Student: The target is a DinB-like domain-containing protein from Actinomycetota.

Target sequence: MNTDEYLYFLDRAFGGMLAALTELGDQRANEAPPLTGANSPWAITYHCTQVAEYWIGHLIGGRSSDRDRAAEFTARGSIDELTRTVEEVKDQLRRDLSDFDPSAPLRNTPPADYEGPSRALTPIGVLLHVLEELAQHHGQVELTRDVLVRPTVGAAR

Starting binder: MTEEEREIVIVVIKRLIRVMNIDIDLDDVDKMSDEALKELFRALAEMYGNPNNQLLKLVRKMIDR

Computed backbone of the complex, before any changes:
Amino acid sequence: MNTDEYLYFLDRAFGGMLAALTELGDQRANEAPPLTGANSPWAITYHCTQVAEYWIGHLIGGRSSDRDRAAEFTARGSIDELTRTVEEVKDQLRRDLSDFDPSAPLRNTPPADYEGPSRALTPIGVLLHVLEELAQHHGQVELTRDVLVRPTVGAAR
Amino acid sequence: MTEEEREIVIVVIKRLIRVMNIDIDLDDVDKMSDEALKELFRALAEMYGNPNNQLLKLVRKMIDR
């Protein structure tokens, strides 16, 4: 697998999410749509940064992780703060993958109850899972934006 | 459906129509009954085929109450 090409596609997913947040602005980017259980576009995008740090940084790169998945969905902040976080994550992932060996064992193992694929994953499988997650969440963020900016009965009068 | 729920369903339907390039007049969606909107959403979500999209799951749960 070409890691430069892989990171290009991760960046496309992050870029799409950040573009949707920018269209919303800081206030709406931090609002959950009125659907029970829904998360704000900001929190979903932040969650994606933590997915990438955990699955690539921790499982492949061997960096320590103090990830708190539940806290990700209550996180909030400015779009500028999140943009900086995305840039920092991208830079770190590039370093994590600079010596990528698809035949090497993972450097850490997720807990049995961790959300992710139910099968044992190779390093390439981890990369595919992260791309799958980010692409799915990119689409989710765009739909969430559409719900947040929807015309309302009061607005239509 | 409540007025707010109807508004959400309509906006999601219109997005799915555009993304999948379906030949349905978007103005006609605004005129559909609540039951017709629910049926159209279910059909479009099935055609879209992304069962892991959490927003679509939440909309499905909302209309199935």

All structures and binding outcomes here are computed predictions, not measurements.

The first step makes the binder mutations I8L and R65E. I8, on helix 1, rests against target P34, L35, V147 and R150, while R65 has no steady partner. What happens?

Tutor: The pair is expected to reduce affinity, and the binder can no longer be placed reliably. Leucine branches differently from isoleucine and may fit this largely nonpolar patch poorly, though R65E could contribute. The start remains the running best.

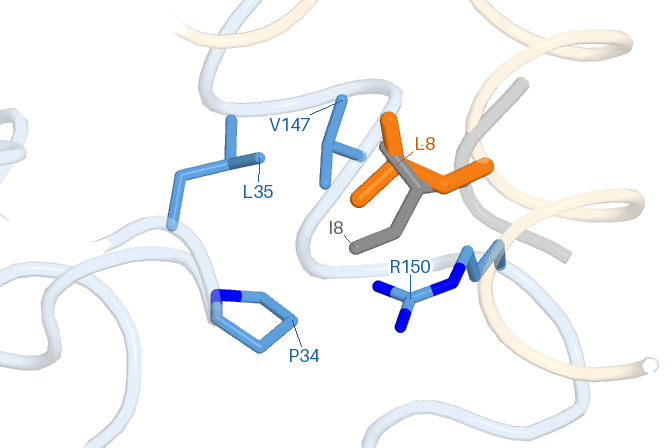
I8L beside target P34, L35, V147 and R150, with the old side chain gray, the new one orange and target residues blue. Only one of the repeated predictions is pictured each time, with dashes for its possible hydrogen bonds; the text goes by what most predictions agree on, which may be fewer bonds.

Student: What about Q54E? Binder Q54, on helix 4, only grazes target N39 and Q140.

Tutor: Predicted affinity is about the same. E54 still brushes Q140, so the charge probably sits too far out to matter. Binder R15 loses its salt bridge to target E142 at no evident cost. The mutation is not kept.

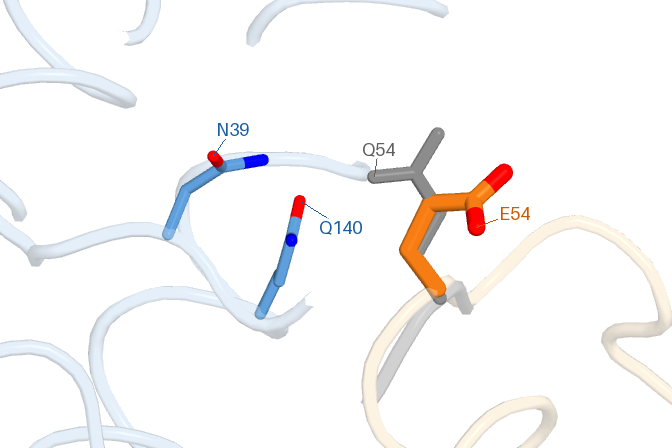
Q54E with target N39 and Q140.

Student: Next come E7R and Q54M. Binder E7, on helix 1, forms a salt bridge with target R150, touches T152 and V153, and hydrogen bonds to the V153 backbone.

Tutor: This step is expected to reduce affinity. R7 hydrogen bonds to the target's V147 backbone instead, and M54 skims Q140. Binder E4 and I8 lose target R150, and binder E3 loses V153. Reversing a charge beside R150 plausibly unsettles helix 1, but Q54M may share the blame.

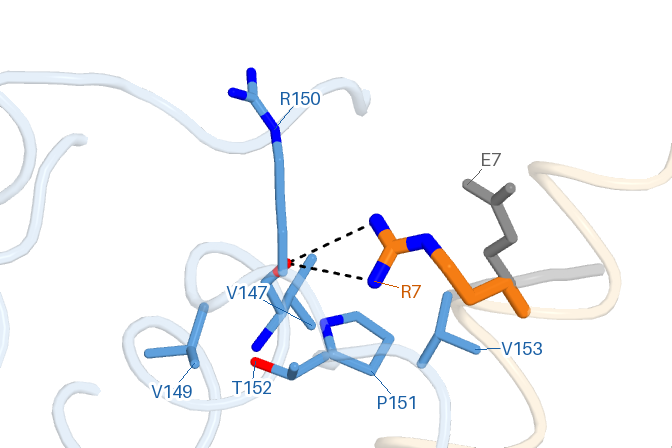
E7R among target V147, R150, T152 and V153.

Student: And E4Q with L58M? Binder E4 touches target P34 and pairs with R150, while L58, on helix 4, lies against target L35 and A38.

Tutor: Reduced affinity is expected. Q4 keeps P34 but has no salt bridge. M58 adds target G37, and binder L55 gains V147. The lost charge or the longer side chain at 58 may outweigh these additions.

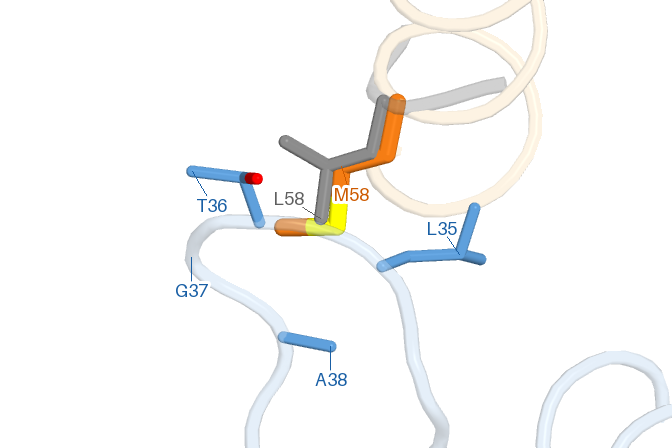
L58M beside target L35, T36, G37 and A38.

Student: The binder's loop residue N52 just reaches target Q136. What does N52H do?

Tutor: It is expected to leave affinity roughly unchanged. The histidine ring settles against Q136, while binder E7 loses its hydrogen bond to target V153, so the effects may cancel. The start stays in place.

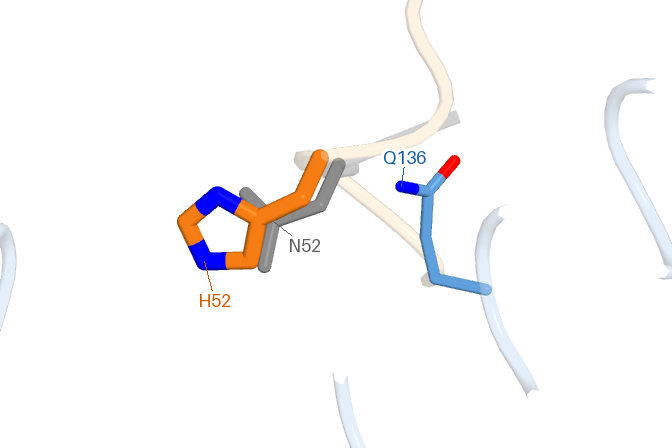
N52H with target Q136.

Student: Y48F changes a residue on binder helix 3 that has no lasting contact with the target. Does it matter?

Tutor: Little change in affinity is predicted, and it is not adopted. F48 also stays clear, suggesting the hydroxyl is dispensable. Binder E3 slips off target V153 without apparent penalty.

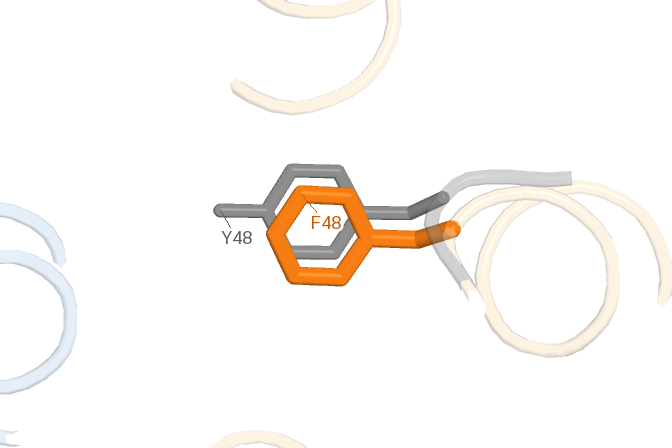
Y48F, with no target residue near enough to draw.

Student: Now Q54H and L55S. Beside the lightly engaged Q54, binder L55 sits against target L35, L143 and T144.

Tutor: Together they are expected to reduce affinity sharply, and no dependable binding arrangement emerges. Small, polar serine probably cannot replace leucine against the target's leucines, although the histidine's effect is not separated out.

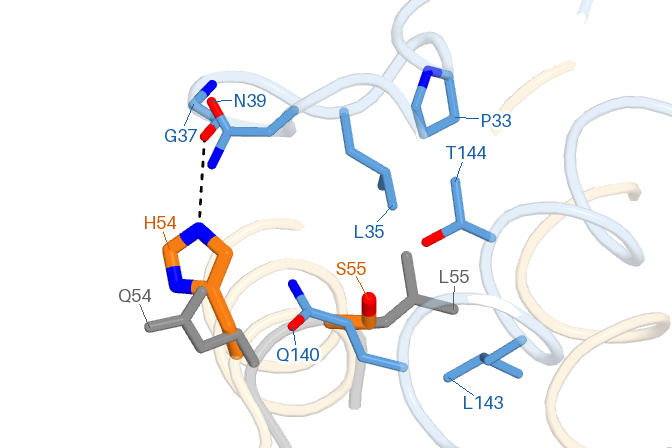
L55S and Q54H near target L35, N39, Q140, L143 and T144.

Student: How does N52L fare, replacing that asparagine at the edge of target Q136?

Tutor: It is expected to reduce affinity. L52 leans on Q136 just as histidine does, so the contacts do not explain the difference. Perhaps this loop position prefers a polar side chain.

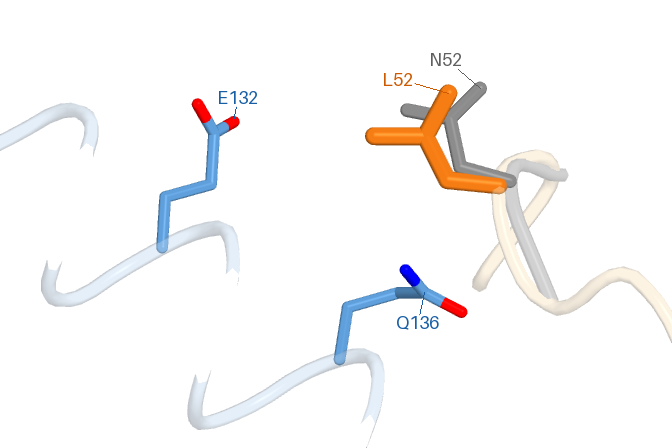
N52L with target E132 and Q136.

Student: What of R15G? Binder R15, on helix 1, forms salt bridges with target E142 and D146 and touches L143, close to the target's positive R145.

Tutor: Affinity is expected to stay about level, so the running best stands. Glycine scarcely reaches L143 and D146, and binder L55 loses target L35. Repulsion from R145 and the cost of shedding water may offset what those salt bridges provide.

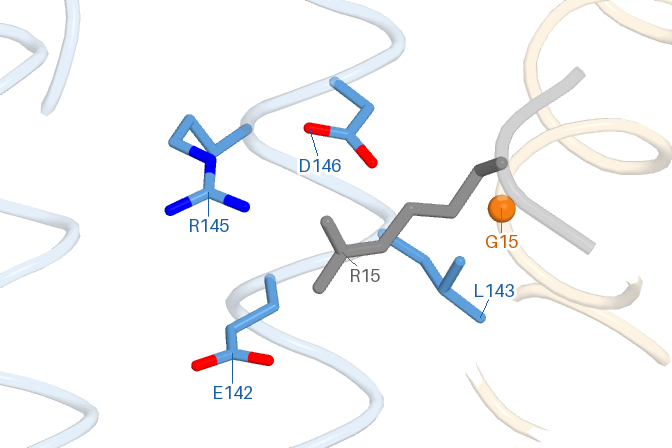
R15G beside target E142, L143, R145 and D146.

Student: Then I8Q with M62D? Binder I8 occupies the patch around target P34 and V147, and M62, on helix 4, touches target L35.

Tutor: A large reduction in affinity is expected, with the binder's placement left uncertain. Both mutations put polar groups against nonpolar surface, which is probably costly, and either could dominate.

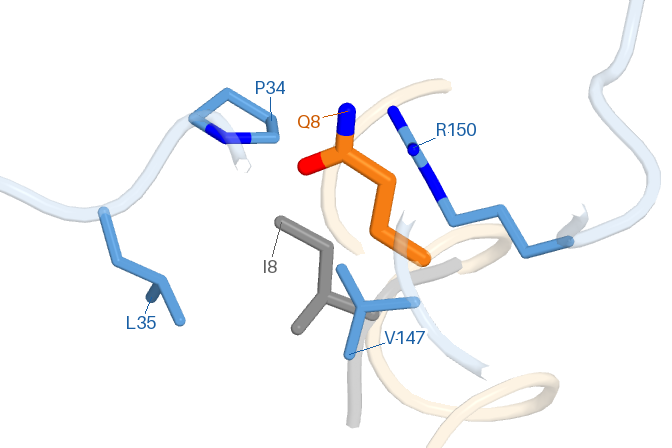
I8Q, overlaid on the earlier design's pose, with target P34, L35, V147 and R150.

Student: Next are E39T and L58A. Binder E39, on helix 3, has no steady target partner, and L58 meets target L35 and A38.

Tutor: This step is expected to enhance affinity, and both mutations enter the running best. A58 keeps only L35, T39 remains out of contact, and binder L55 loses L35. A smaller side chain may let helix 4 sit more comfortably against the target loop, though E39T could help indirectly.

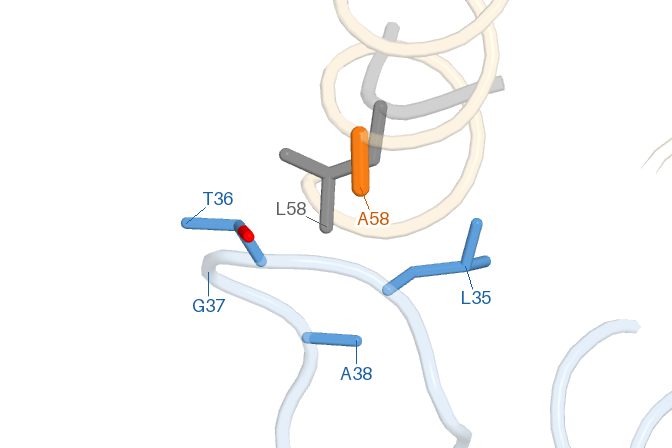
L58A beside target L35, T36, G37 and A38.

Student: On that design, what does N50D do? This binder loop residue rests on target Q136.

Tutor: Enhanced affinity is expected, so D50 is carried forward. It rests on Q136 too, leaving the gain unexplained by contacts. Since the shapes are similar, the negative charge may be responsible.

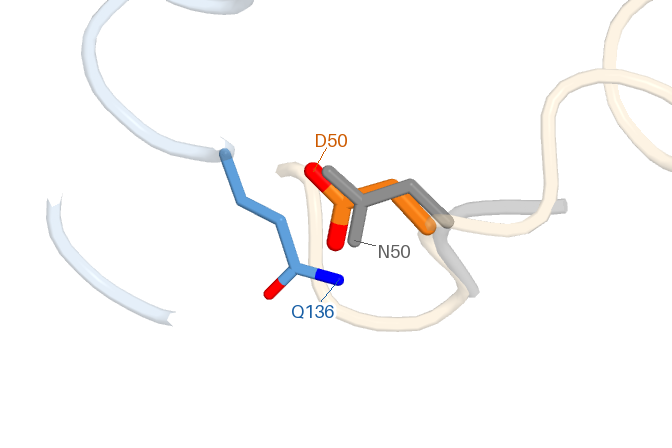
N50D with target Q136.

Student: And D27G with Q54K? Binder D27, on helix 2, makes no regular contact, while Q54 now grazes target G37, N39 and Q140.

Tutor: They are expected to reduce affinity and are dropped. K54 comes close to target R69, suggesting repulsion between positive charges. Glycine might also loosen helix 2.

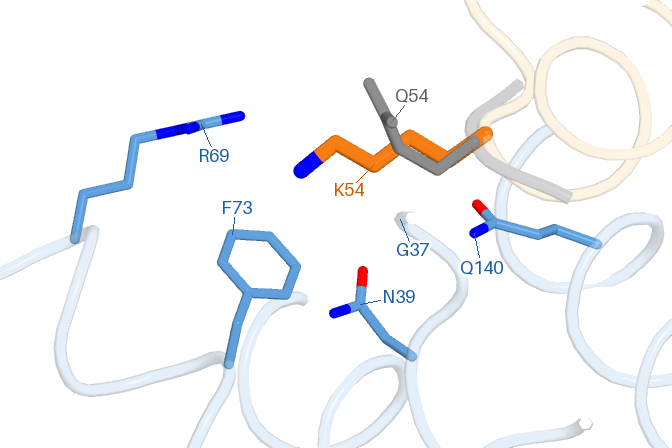
Q54K among target G37, N39, R69, F73 and Q140.

Student: K57I and K61R both fall on binder helix 4, where neither lysine holds on to the target. What is the result?

Tutor: The pair is expected to enhance affinity and joins the running best. Neither new residue makes a steady contact, so the interface offers no direct explanation. An effect on the helix itself is possible.

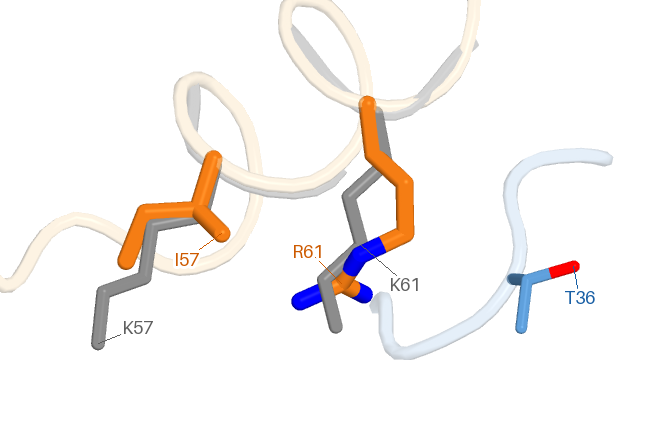
K61R and K57I with target T36.

Student: How about E4N and I8W? Binder E4 pairs with target R150, and I8 still nestles against P34, L35, V147 and R150.

Tutor: These are expected to reduce affinity greatly, and no convincing complex is predicted. Tryptophan is probably too bulky for the patch, and asparagine cannot form the salt bridge. Neither is kept.

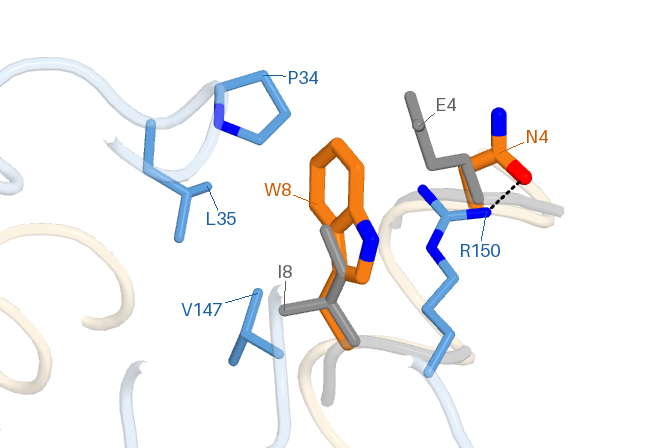
I8W and E4N beside target P34, L35, V147 and R150.

Student: What about A58N and R61K? Binder A58 touches target L35, and R61 has no consistent partner.

Tutor: Expected affinity falls steeply, leaving the running best as it is. N58 hydrogen bonds to the target's T36 backbone in place of the L35 contact. Binder E7 regains its salt bridge to target R150, while binder L16 loses L143. Asparagine may be too large or polar here, but reverting position 61 could also cost something.

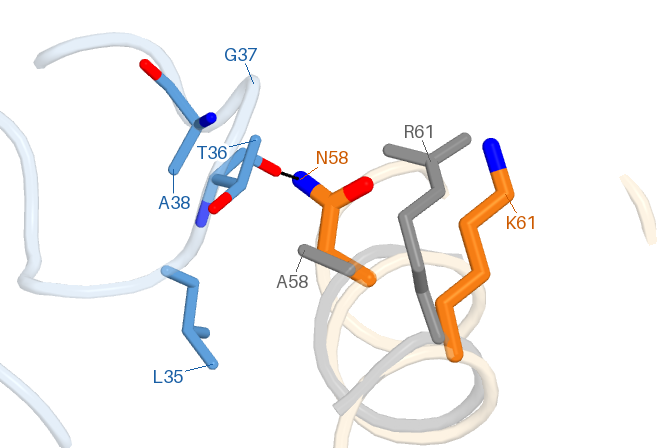
A58N and R61K near target L35, T36, G37 and A38.

Student: Now N52K and V59I. In the running best, binder N52 hydrogen bonds to target E115, and V59, on helix 4, touches target L35.

Tutor: This combination is expected to enhance affinity and is kept. K52 forms a salt bridge with E115, and I59 stays on L35. Binder L55 trades target T144 for P33, and binder R15 packs less against D146 while keeping its salt bridge. The new charge pair and fuller nonpolar packing may both help.

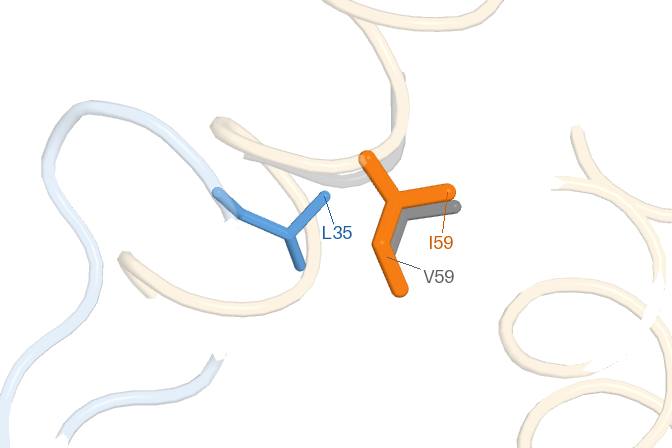
V59I with target L35.

Student: Which design comes out best overall?

Tutor: The one carrying E39T, N50D, N52K, K57I, L58A, V59I and K61R. Its interface is confidently predicted, and its expected affinity is far above that of the start.

Final binder: MTEEEREIVIVVIKRLIRVMNIDIDLDDVDKMSDEALKTLFRALAEMYGDPKNQLLIAIRRMIDR

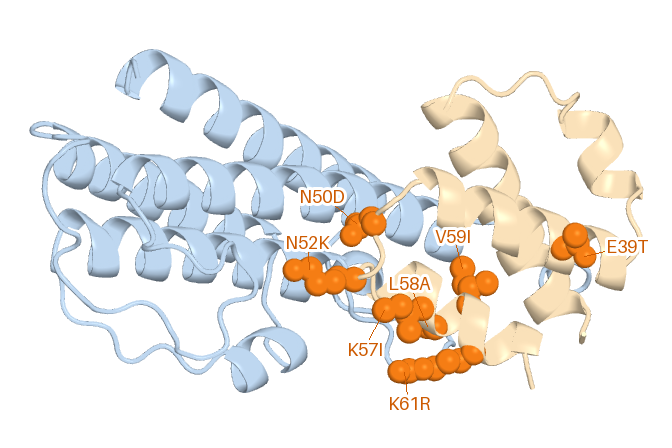
The final complex, with the target pale blue, the binder pale orange and side chains that differ from the start as orange spheres.

Student: So what does this target want from a binder?

Tutor: The predictions favor well-fitted nonpolar side chains against the target's P33 to L35 loop and its helical L143 and V147. That means isoleucine at binder position 8 and leucine at 55, with L16 and L56 on target L143, and a small A58 alongside I59 and M62 on target L35.

Around that core, they favor an acidic residue at binder position 4 facing target R150, lysine at 52 facing E115, and aspartate at 50 beside Q136. Binder R15's salt bridges appear dispensable.

They lean against reshaping I8, making the core polar, placing positive charge near target R150 or R69, enlarging position 58, or putting leucine at 52. Most of these preferences come from paired mutations, so each residue's share remains an inference.